Target, a glutathione peroxidase from Bacillota: MSVYDYSVLDKAGKEVGLKEFEGKVLVIANTASKCGFTPQYEGLEALYESFKDQGFSVIAVPANEFLEQEPGTNEEVQSFCKLNYGVTFPVMGKAVVRGEGEIPLFTYLTAQQGFKGFTGEKADFMNSFLNEKFPEFMGDDSIKWNFTKFLINRKGEVIGRFEPTVEPSEMKEAIEAALAE

Starting antibody Fv: VH: DVQLQESGPSLVKPSQTLSLTCSVTGDSVNSLRRSWIRKFPGNRLEYMGYVLGPILDVYNPSLKSRISITRDTSKNQYYLDLNSVTTEDTATYYCANDIGDYWGQGTLVTVSA VL: DIVLTQSPATLSVTPGNSVSLSCRASQSVVFGFHWYQQKSHESPRLLIKYKSQSVSGIPSRFSGSGSGTDFTLSINSVETEDFGMYFCQQEFGKSITFGGGTKLEIK

Co-folded model of the target and the binder:
Amino acid sequence: MSVYDYSVLDKAGKEVGLKEFEGKVLVIANTASKCGFTPQYEGLEALYESFKDQGFSVIAVPANEFLEQEPGTNEEVQSFCKLNYGVTFPVMGKAVVRGEGEIPLFTYLTAQQGFKGFTGEKADFMNSFLNEKFPEFMGDDSIKWNFTKFLINRKGEVIGRFEPTVEPSEMKEAIEAALAE
Amino acid sequence: DVQLQESGPSLVKPSQTLSLTCSVTGDSVNSLRRSWIRKFPGNRLEYMGYVLGPILDVYNPSLKSRISITRDTSKNQYYLDLNSVTTEDTATYYCANDIGDYWGQGTLVTVSA
Amino acid sequence: DIVLTQSPATLSVTPGNSVSLSCRASQSVVFGFHWYQQKSHESPRLLIKYKSQSVSGIPSRFSGSGSGTDFTLSINSVETEDFGMYFCQQEFGKSITFGGGTKLEIK
């Protein structure tokens, strides 16, 4: 099985098979417009601009289940991303990425790359916050918060998982390595 | 129940730093955006800025050279420091959370020689 | 910077009548748009969030509508406790601004 066996809905609710991105290195991220990590859209766009001509793309999947931080319609999310952050990579329709209604793509991603803890200077905050407010999130491999990023190689294999505390710029070397394969 | 309460001086001299405290009860100071907003004489509101834990700080560009919003997790408080005040900084100062679900009662600060 | 222009500055109304308060943005507002009420000697309170979403504890006679640059707060059958100041607010990127306010007063 590979990521190419899965699909997401676009902004209009039309099915988009991930096979359409076959041969590209991909970053797949669940996102939100009202999150402290929302400025990561800038870093994701910078990665896209740097590598898109080498067979790279970013796929953002907006999700509302983390404190309702994606309150807009699909159309409003598109406008938000473009106008606030100049996003030019694909932004899909909203989907559920953990819990009831979780789309199969995210079940697959988290099964391939489990949660290995938060790293970096914001790790202690995230651990405290989640253990206090959402203790049911801890102890499994599910998505923990907005801006969890997965790296997909050119064969559709999930080769990395980067928690929200990892900035997109920190993924650059992993992306370069995946592109060189 | 979440409660926010402002405290600090009611009178500050020009050129000094205005320093206010917001005490948060019923929730962690780090769990939501924690804002400072002021109302000038004449009923004009100005959003001054917010802090969201260690993740993000946002300041009104017109104030960013003078403003600092900080927090103390152990006291469950967050703070406003506004440097180099003038009489134009006379206002009622409010702390508020997120999109203004809760506001403190406000504290009038007068800047006068 | 997004400027919010509220009109009218003062609106006089007889209790029982309905009114609409206008807020116009200098640029399109995506979804971060809210309405607040402030009565004399009270702190502001949130009335409508994200353009038109209801807020717990707010009477159903308050409603919000609009999109793009033009937004309206409607108050059906104004009551005497509704007199006071009304403010719109927007958030777009790091820009968070309020309108100048509309004073609702008894006619």
């Amino acid at each position: 099985m590979s990521v190419y066996d899965y699909s997401v809905l676009d902004k209009a609710g039309k099915e988009v098979g991930l096979k359409e991105f076959e041969g590209k290195v991909l970053v797949i991220a669940n996102t939100a417009s009202k999150c402290g990590f929302t400025p990561q859209y800038e870093g994701l766009e910078a990665l896209y601009e740097s590598f898109k001509d080498q067979g790279f793309s970013v796929i953002a999947v907006p999700a509302n289940e983390f404190l309702e931080q994606e309150p807009g319609t699909n159309e409003e999310v598109q406008s938000f991303c473009k106008l606030n952050y100049g996003v030019t990579f694909p932004v899909m329709g909203k989907a559920v990425v953990r819990g009831e209604g979780e789309i199969p793509l995210f079940t697959y991603l988290t099964a391939q790359q489990g949660f290995k803890g938060f790293t970096g200077e914001k790790a202690d905050f995230m651990n405290s916050f989640l253990n206090e407010k959402f203790p049911e999130f801890m102890g499994d491999d599910s998505i923990k918060w907005n801006f969890t990023k997965f790296l997909i190689n050119r064969k559709g294999e999930v080769i990395g998982r980067f928690e929200p505390t990892v900035e997109p710029s920190e993924m650059k070397e992993a992306i370069e390595a995946a592109l060189a394969e | 129940d979440v409660q926010l309460q402002e405290s600090g001086p009611s009178l500050v001299k020009p050129s000094q730093t205005l320093s206010l405290t917001c005490s948060v009860t019923g929730d962690s100071v780090n769990s939501l955006r924690r804002s400072w907003i002021r109302k000038f004489p004449g009923n004009r509101l100005e959003y001054m800025g917010y802090v969201l834990g260690p993740i993000l700080d946002v300041y009104n560009p017109s104030l960013k050279s003078r403003i600092s919003i900080t927090r103390d997790t152990s006291k469950n408080q967050y703070y406003l420091d506004l440097n180099s005040v003038t009489t134009e900084d006379t206002a009622t100062y409010y702390c508020a959370n997120d999109i203004g679900d809760y506001w403190g009662q406000g504290t009038l600060v007068t800047v006068s020689a | 910077d997004i400027v919010l222009t509220q009109s009218p500055a003062t609106l006089s109304v007889t209790p029982g009548n309905s009114v609409s308060l206008s807020c116009r943005a200098s640029q399109s507002v995506v979804f971060g748009f809210h309405w607040y009420q402030q009565k004399s000697h009270e702190s502001p309170r949130l009335l409508i969030k994200y353009k038109s979403q209801s807020v717990s504890g707010i009477p159903s006679r308050f409603s919000g509508s609009g999109s793009g640059t033009d937004f309206t707060l409607s108050i059906n059958s104004v009551e005497t406790e509704d007199f006071g100041m009304y403010f719109c607010q927007q958030e777009f990127g790091k820009s968070i601004t309020f309108g100048g306010g509309t004073k609702l007063e008894i006619k």

Numbering is sequential along each chain. Antibody residues are marked heavy or light, and all others are the target's. At the site, the heavy chain covers G36, F37, P39 and F125 and pairs with K133. The light chain lies over P71 and the helix running from E76 to N84, and both chains approach K34. All structures and binding changes here are predictions, not measurements.

Round 1. Consider heavy L52→D/heavy L56→R/light G93→K, which is predicted to improve binding greatly. In CDR-H2, heavy L52 only grazes G36, whereas aspartate hydrogen-bonds to its backbone. Heavy R56 keeps the leucine's packing on G36 and P39. In CDR-L3, light K93 retains a backbone hydrogen bond to N84 and adds packing there, while light Q53 gains a bond to the P71 backbone. Better polar pairing may explain the gain, though no mutation is isolated. All three enter the parent sequence.

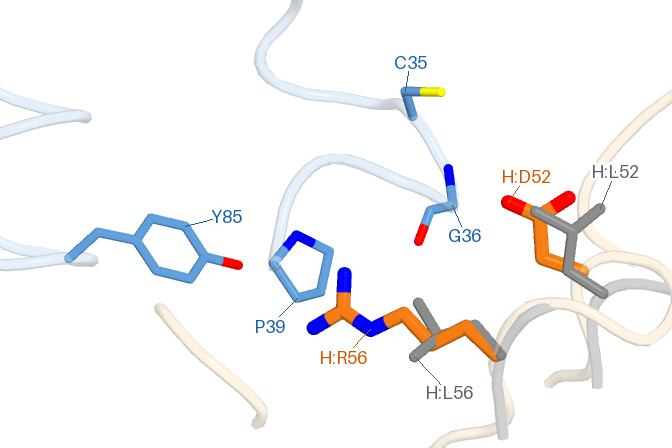
Heavy L52→D/heavy L56→R, with old side chains gray, new ones orange, and target C35, G36, P39 and Y85 blue. The close-ups each come from a single predicted structure, whose polar contacts are dashed; the discussion ignores those that don't recur across predictions.

Round 2. For heavy S28→Y/light V30→F/light F92→L, the model expects binding to fall sharply. Heavy 28, in CDR-H1, trades a hydrogen bond to E132 for packing on S128, F129 and E132. Light 30, in CDR-L1, keeps S79 but leaves E76 and F80 for L83. Light L92 loses the ring's contact with L83 and just brushes N84. The new packing apparently cannot repay these losses, and the parent sequence stays.

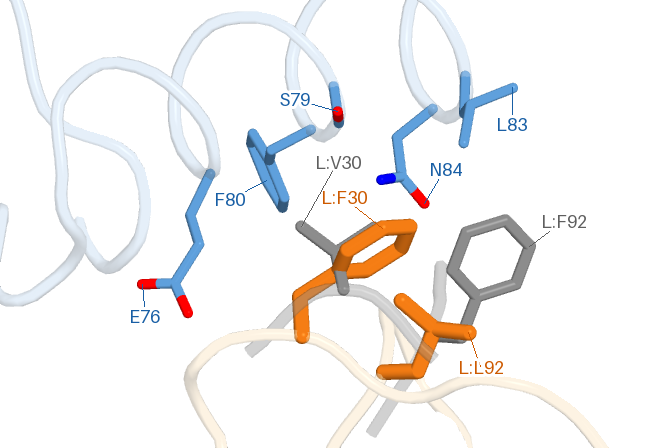
Light V30→F/light F92→L with target E76, S79, F80, L83 and N84.

Round 3. Tried heavy I55→T/heavy R56→K; binding to the target drops, per model. Heavy I55 touches G36, F37, K122 and F125, but the smaller, polar threonine keeps only G36. Heavy K56 lets go of G36 and P39. Lost packing is the likely cost, even though heavy P54 picks up F37. Neither mutation is kept.

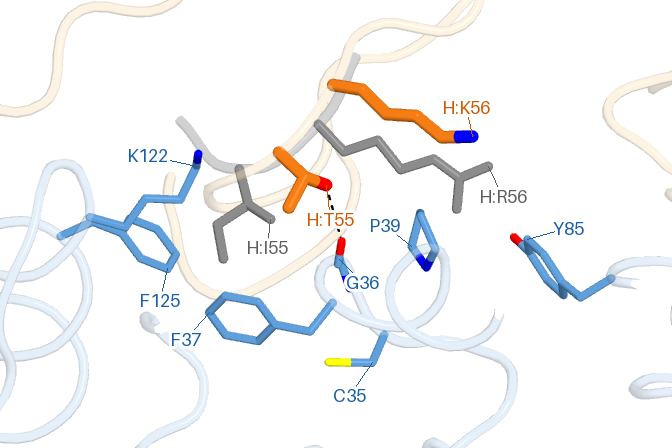
Heavy I55→T/heavy R56→K with target G36, F37, P39, K122 and F125.

Round 4. Consider heavy P54→G, which improves predicted binding. Proline rests on F125, while glycine only skims K122 and F125, so the contacts do not explain the gain. A more flexible backbone may let CDR-H2 settle better. The mutation joins the parent sequence.

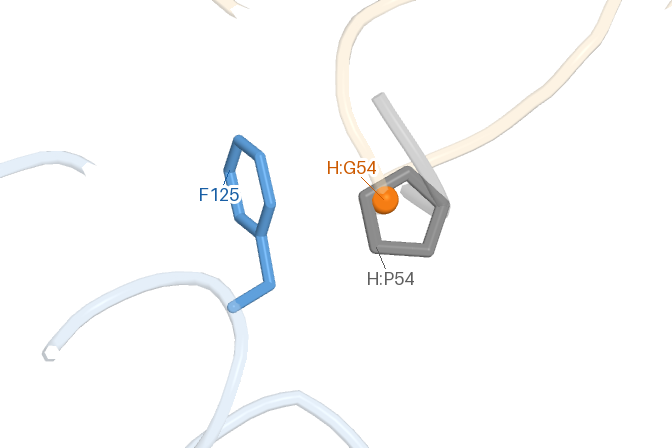
Heavy P54→G beside target F125.

Round 5. For heavy D52→Q/light F92→R, the model expects binding to fall. The longer, neutral heavy Q52 bonds to the backbone of K34 instead of G36. Light R92 scarcely meets L83 and N84, where the phenyl ring sits in the parent, and heavy L32 loses L67. Either mutation could be responsible, and both are dropped.

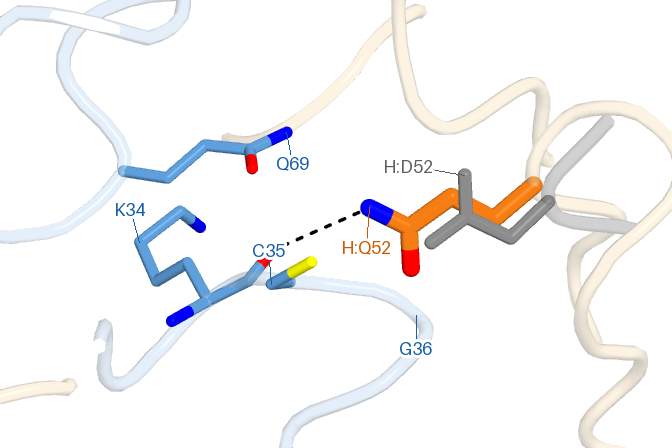
Heavy D52→Q with target K34, C35, G36 and Q69.

Round 6. Tried heavy D27→N; binding drops steeply, per model. The amide is about the same size as the acid but uncharged, and the salt bridge from CDR-H1 to K133 disappears. Heavy L32 also loses L67, and K122 exchanges packing with heavy I55 for a backbone bond from heavy G54. The charge pair appears important, and aspartate stays.

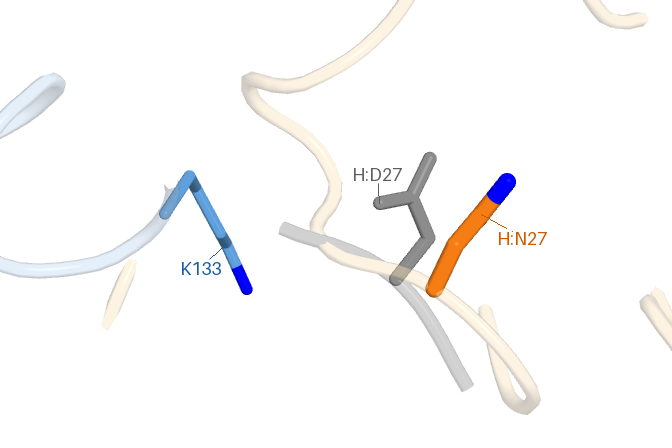
Heavy D27→N beside target K133.

Round 7. Consider heavy D101→E/light G32→M, which is expected to improve binding. Light G32 has no lasting contact, whereas methionine reaches from CDR-L1 to S33 and F80. Light E91 gains packing and a salt bridge with K34, light F31 swaps S33 for G72, and light K93 loses N84. Heavy 101, in CDR-H3, has no stable contact in either form, so space filled by methionine is the likelier cause, though it is not tested alone. Both are carried forward.

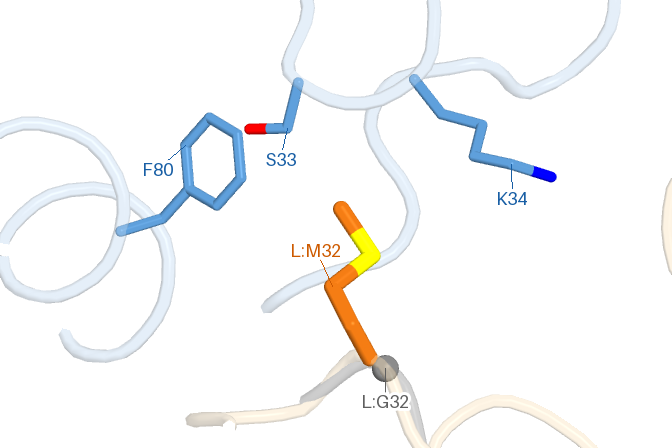
Light G32→M with target S33, K34 and F80.

Round 8. For heavy S31→P/heavy D98→L/light F92→L, the model expects a large fall in binding. Heavy P31 firms up faint contacts with F129 and K133. However, heavy L98 cannot make the CDR-H3 salt bridge to K34, and light L92 gives up F80, L83 and a backbone bond to N84. Both losses plausibly contribute, and the set is discarded.

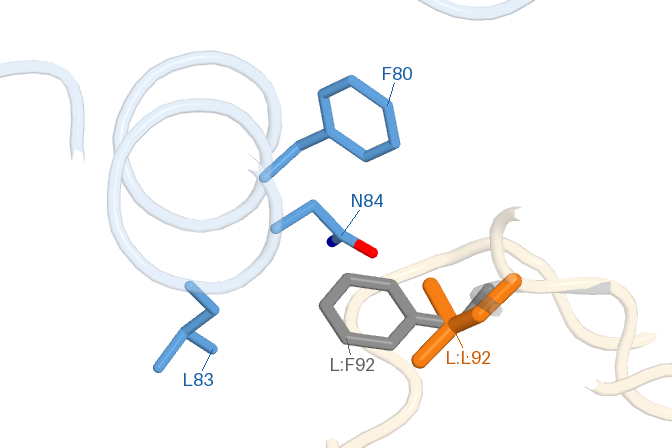
Light F92→L with target F80, L83 and N84.

Round 9. Tried heavy G53→S/light F31→W; binding drops sharply, per model. Heavy S53 sits more firmly on F125, and light W31 adds S33 to the existing P71, G72, E76 and F80 contacts. Light Q53 loses its bond to P71, but new bonds form to K122 and L83. The contacts give little reason for so large a drop; the added bulk may strain a close fit. The parent sequence is unchanged.

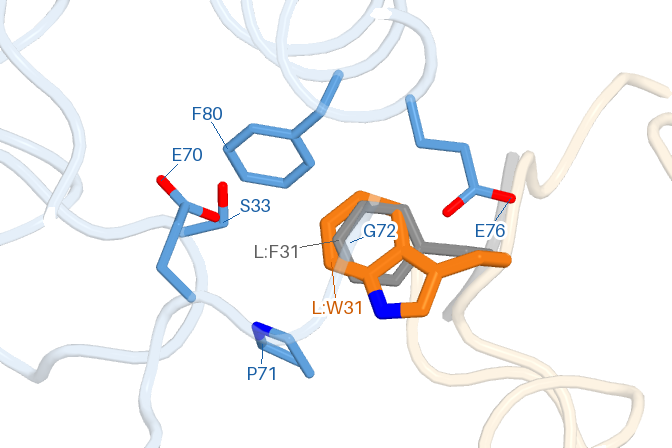
Light F31→W with target S33, P71, G72, E76 and F80.

Round 10. Consider heavy D27→L/heavy L32→I/heavy I55→L, which worsens computed binding. The K133 salt bridge goes again, and the β-branched heavy I32 hardly reaches L67. Heavy L55 keeps G36, F37 and F125 and adds a backbone bond to K122. Given round 6, the missing charge is the leading suspect. None is kept.

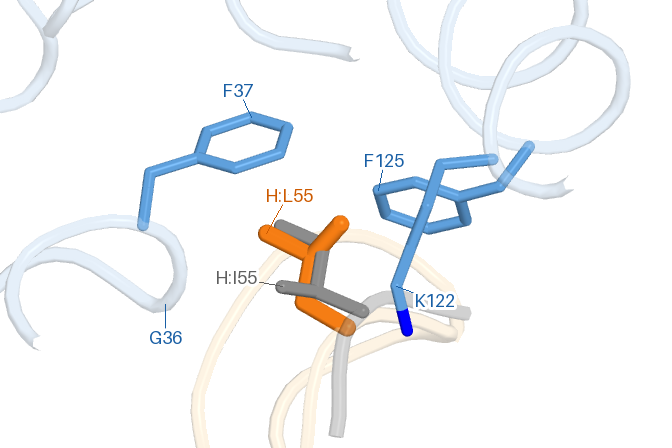
Heavy I55→L with target G36, F37, K122 and F125.

Round 11. For heavy L32→F/heavy R33→Y, the model expects binding to fall. Heavy F32 extends beyond L67 to F125, F129 and W145. Heavy Y33 replaces a positive charge near K34 with packing on that lysine and a bond to the C35 backbone. Elsewhere, heavy R56 loses a bond to G36, and light F92 loses F80 and its bond to N84. The two rings may shift the wider interface, and they are not adopted.

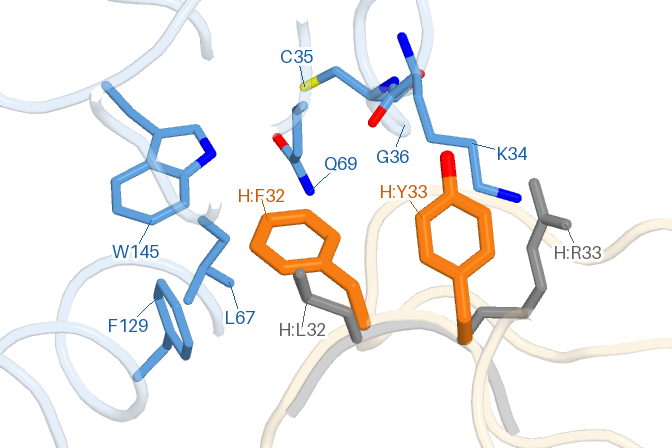
Heavy L32→F/heavy R33→Y with target K34, C35, L67, F129 and W145.

Round 12. Tried heavy D98→Q; binding drops, per model. Neutral glutamine loses the K34 salt bridge and finds no other partner. At N84, light F92 loses its backbone bond while light K93 gains packing. As in round 8, K34 seems to want an acid here, so aspartate remains.

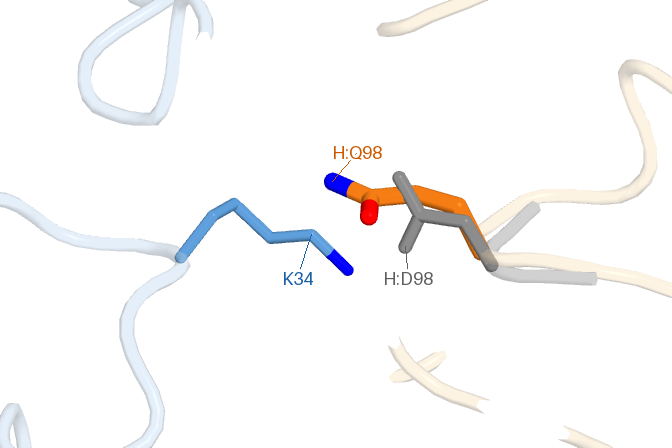
Heavy D98→Q beside target K34.

Round 13. Consider heavy S31→D/heavy L32→G/heavy G54→P, which is predicted to worsen binding greatly. Unlike the loosely engaged serine, heavy D31 packs against F129 and pairs with K133, but it lies near the like-charged E132. Heavy G32 abandons L67, and heavy P54 returns to F125. Hydrogen bonds vanish from heavy S28 to E132 and from heavy D52 and heavy R56 to G36. Round 4 suggests that proline accounts for part of the loss. The parent sequence stands.

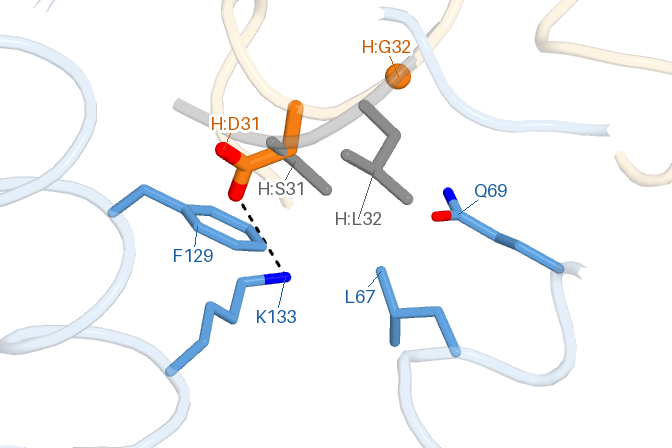
Heavy S31→D/heavy L32→G with target L67, Q69, F129 and K133.

Round 14. For heavy I55→L, the model expects binding to hold about level. Leucine preserves the G36, F37 and F125 contacts and adds packing and a backbone bond at K122, while heavy R56 loses its bond to G36. This points to the other two mutations as the cost in round 10. Isoleucine stays.

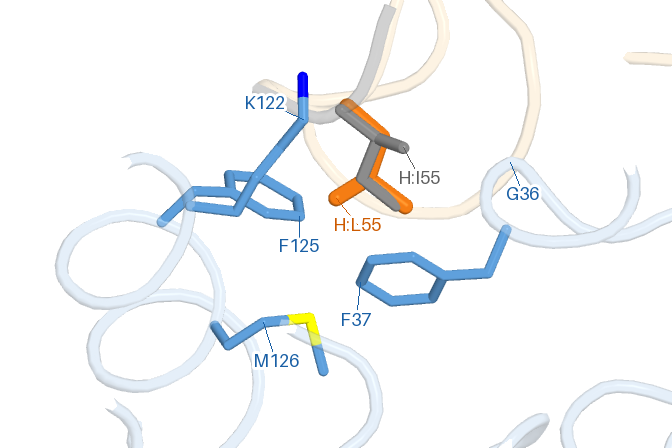
Heavy I55→L with target G36, F37, K122, F125 and M126.

Round 15. Tried heavy R33→Q/heavy D52→Q/light Y50→M; binding drops, per model. Heavy Q33 removes the like charge beside K34, and heavy Q52 bonds to the K34 backbone as well as that of G36. In CDR-L2, light M50 touches K34 and P71 but lacks the tyrosine's hydrogen bond to K34. Light E91 also loses its salt bridge. Depriving K34 of these partners may outweigh any relief from repulsion, and the set is dropped.

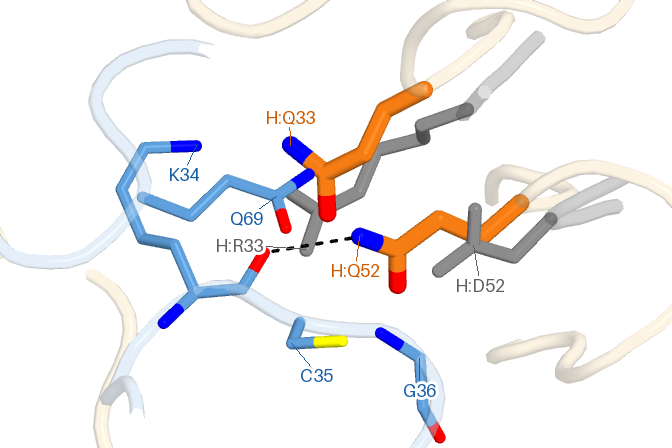
Heavy R33→Q/heavy D52→Q with target K34, C35, G36 and Q69.

Round 16. Consider heavy I55→V/light Y50→W, which worsens modelled binding. Heavy V55 retains G36, F37 and F125 and gains a backbone bond to K122. Light W50 lies against K34 and P71 without the hydrogen bond, while light M32 loses S33 and light E91 loses its packing on K34. The missing hydroxyl may again matter, though valine could share the cost. Neither is kept.

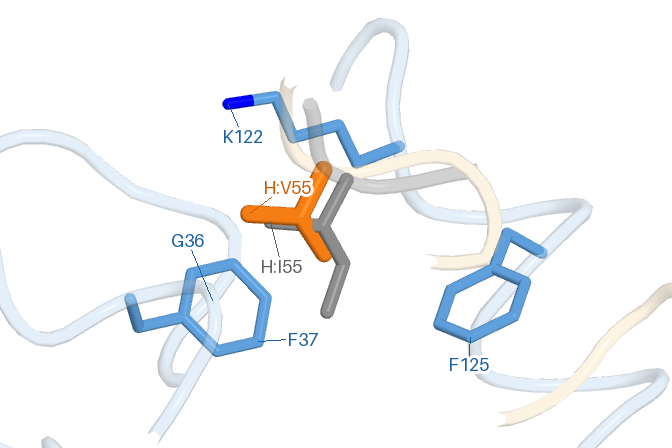
Heavy I55→V with target G36, F37, K122 and F125.

The best design carries heavy L52→D/heavy P54→G/heavy L56→R/heavy D101→E/light G32→M/light G93→K. It is predicted to bind far better than the start, with a confidently modelled interface.

Its sequence: VH: DVQLQESGPSLVKPSQTLSLTCSVTGDSVNSLRRSWIRKFPGNRLEYMGYVDGGIRDVYNPSLKSRISITRDTSKNQYYLDLNSVTTEDTATYYCANDIGEYWGQGTLVTVSA VL: DIVLTQSPATLSVTPGNSVSLSCRASQSVVFMFHWYQQKSHESPRLLIKYKSQSVSGIPSRFSGSGSGTDFTLSINSVETEDFGMYFCQQEFKKSITFGGGTKLEIK

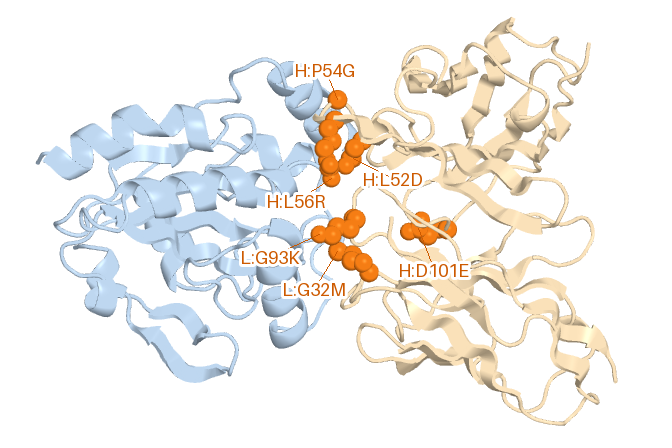
The final complex, with the target pale blue, the antibody pale orange and side chains changed from the start as orange spheres.

The predictions favor acids facing the target's lysines: heavy D27 at K133 and heavy D98 at K34, each supported by a single mutation. Light E91 and the hydroxyl of light Y50 give K34 further partners. In CDR-H2 they favor glycine over proline at heavy 54, and isoleucine or leucine at heavy 55 against F37 and F125.

With less certainty, because the mutations come in groups, they favor heavy D52 and heavy R56 along the G36 backbone, heavy S28 bonding to E132, heavy L32 on L67, and a hydrophobic cluster of light F31, light M32 and light F92 around F80. They argue against neutralizing the paired acids, removing the ring at light 92, or enlarging CDR-H1 and CDR-L1 residues into bulkier aromatics, since extra contacts there repeatedly accompany weaker predicted binding.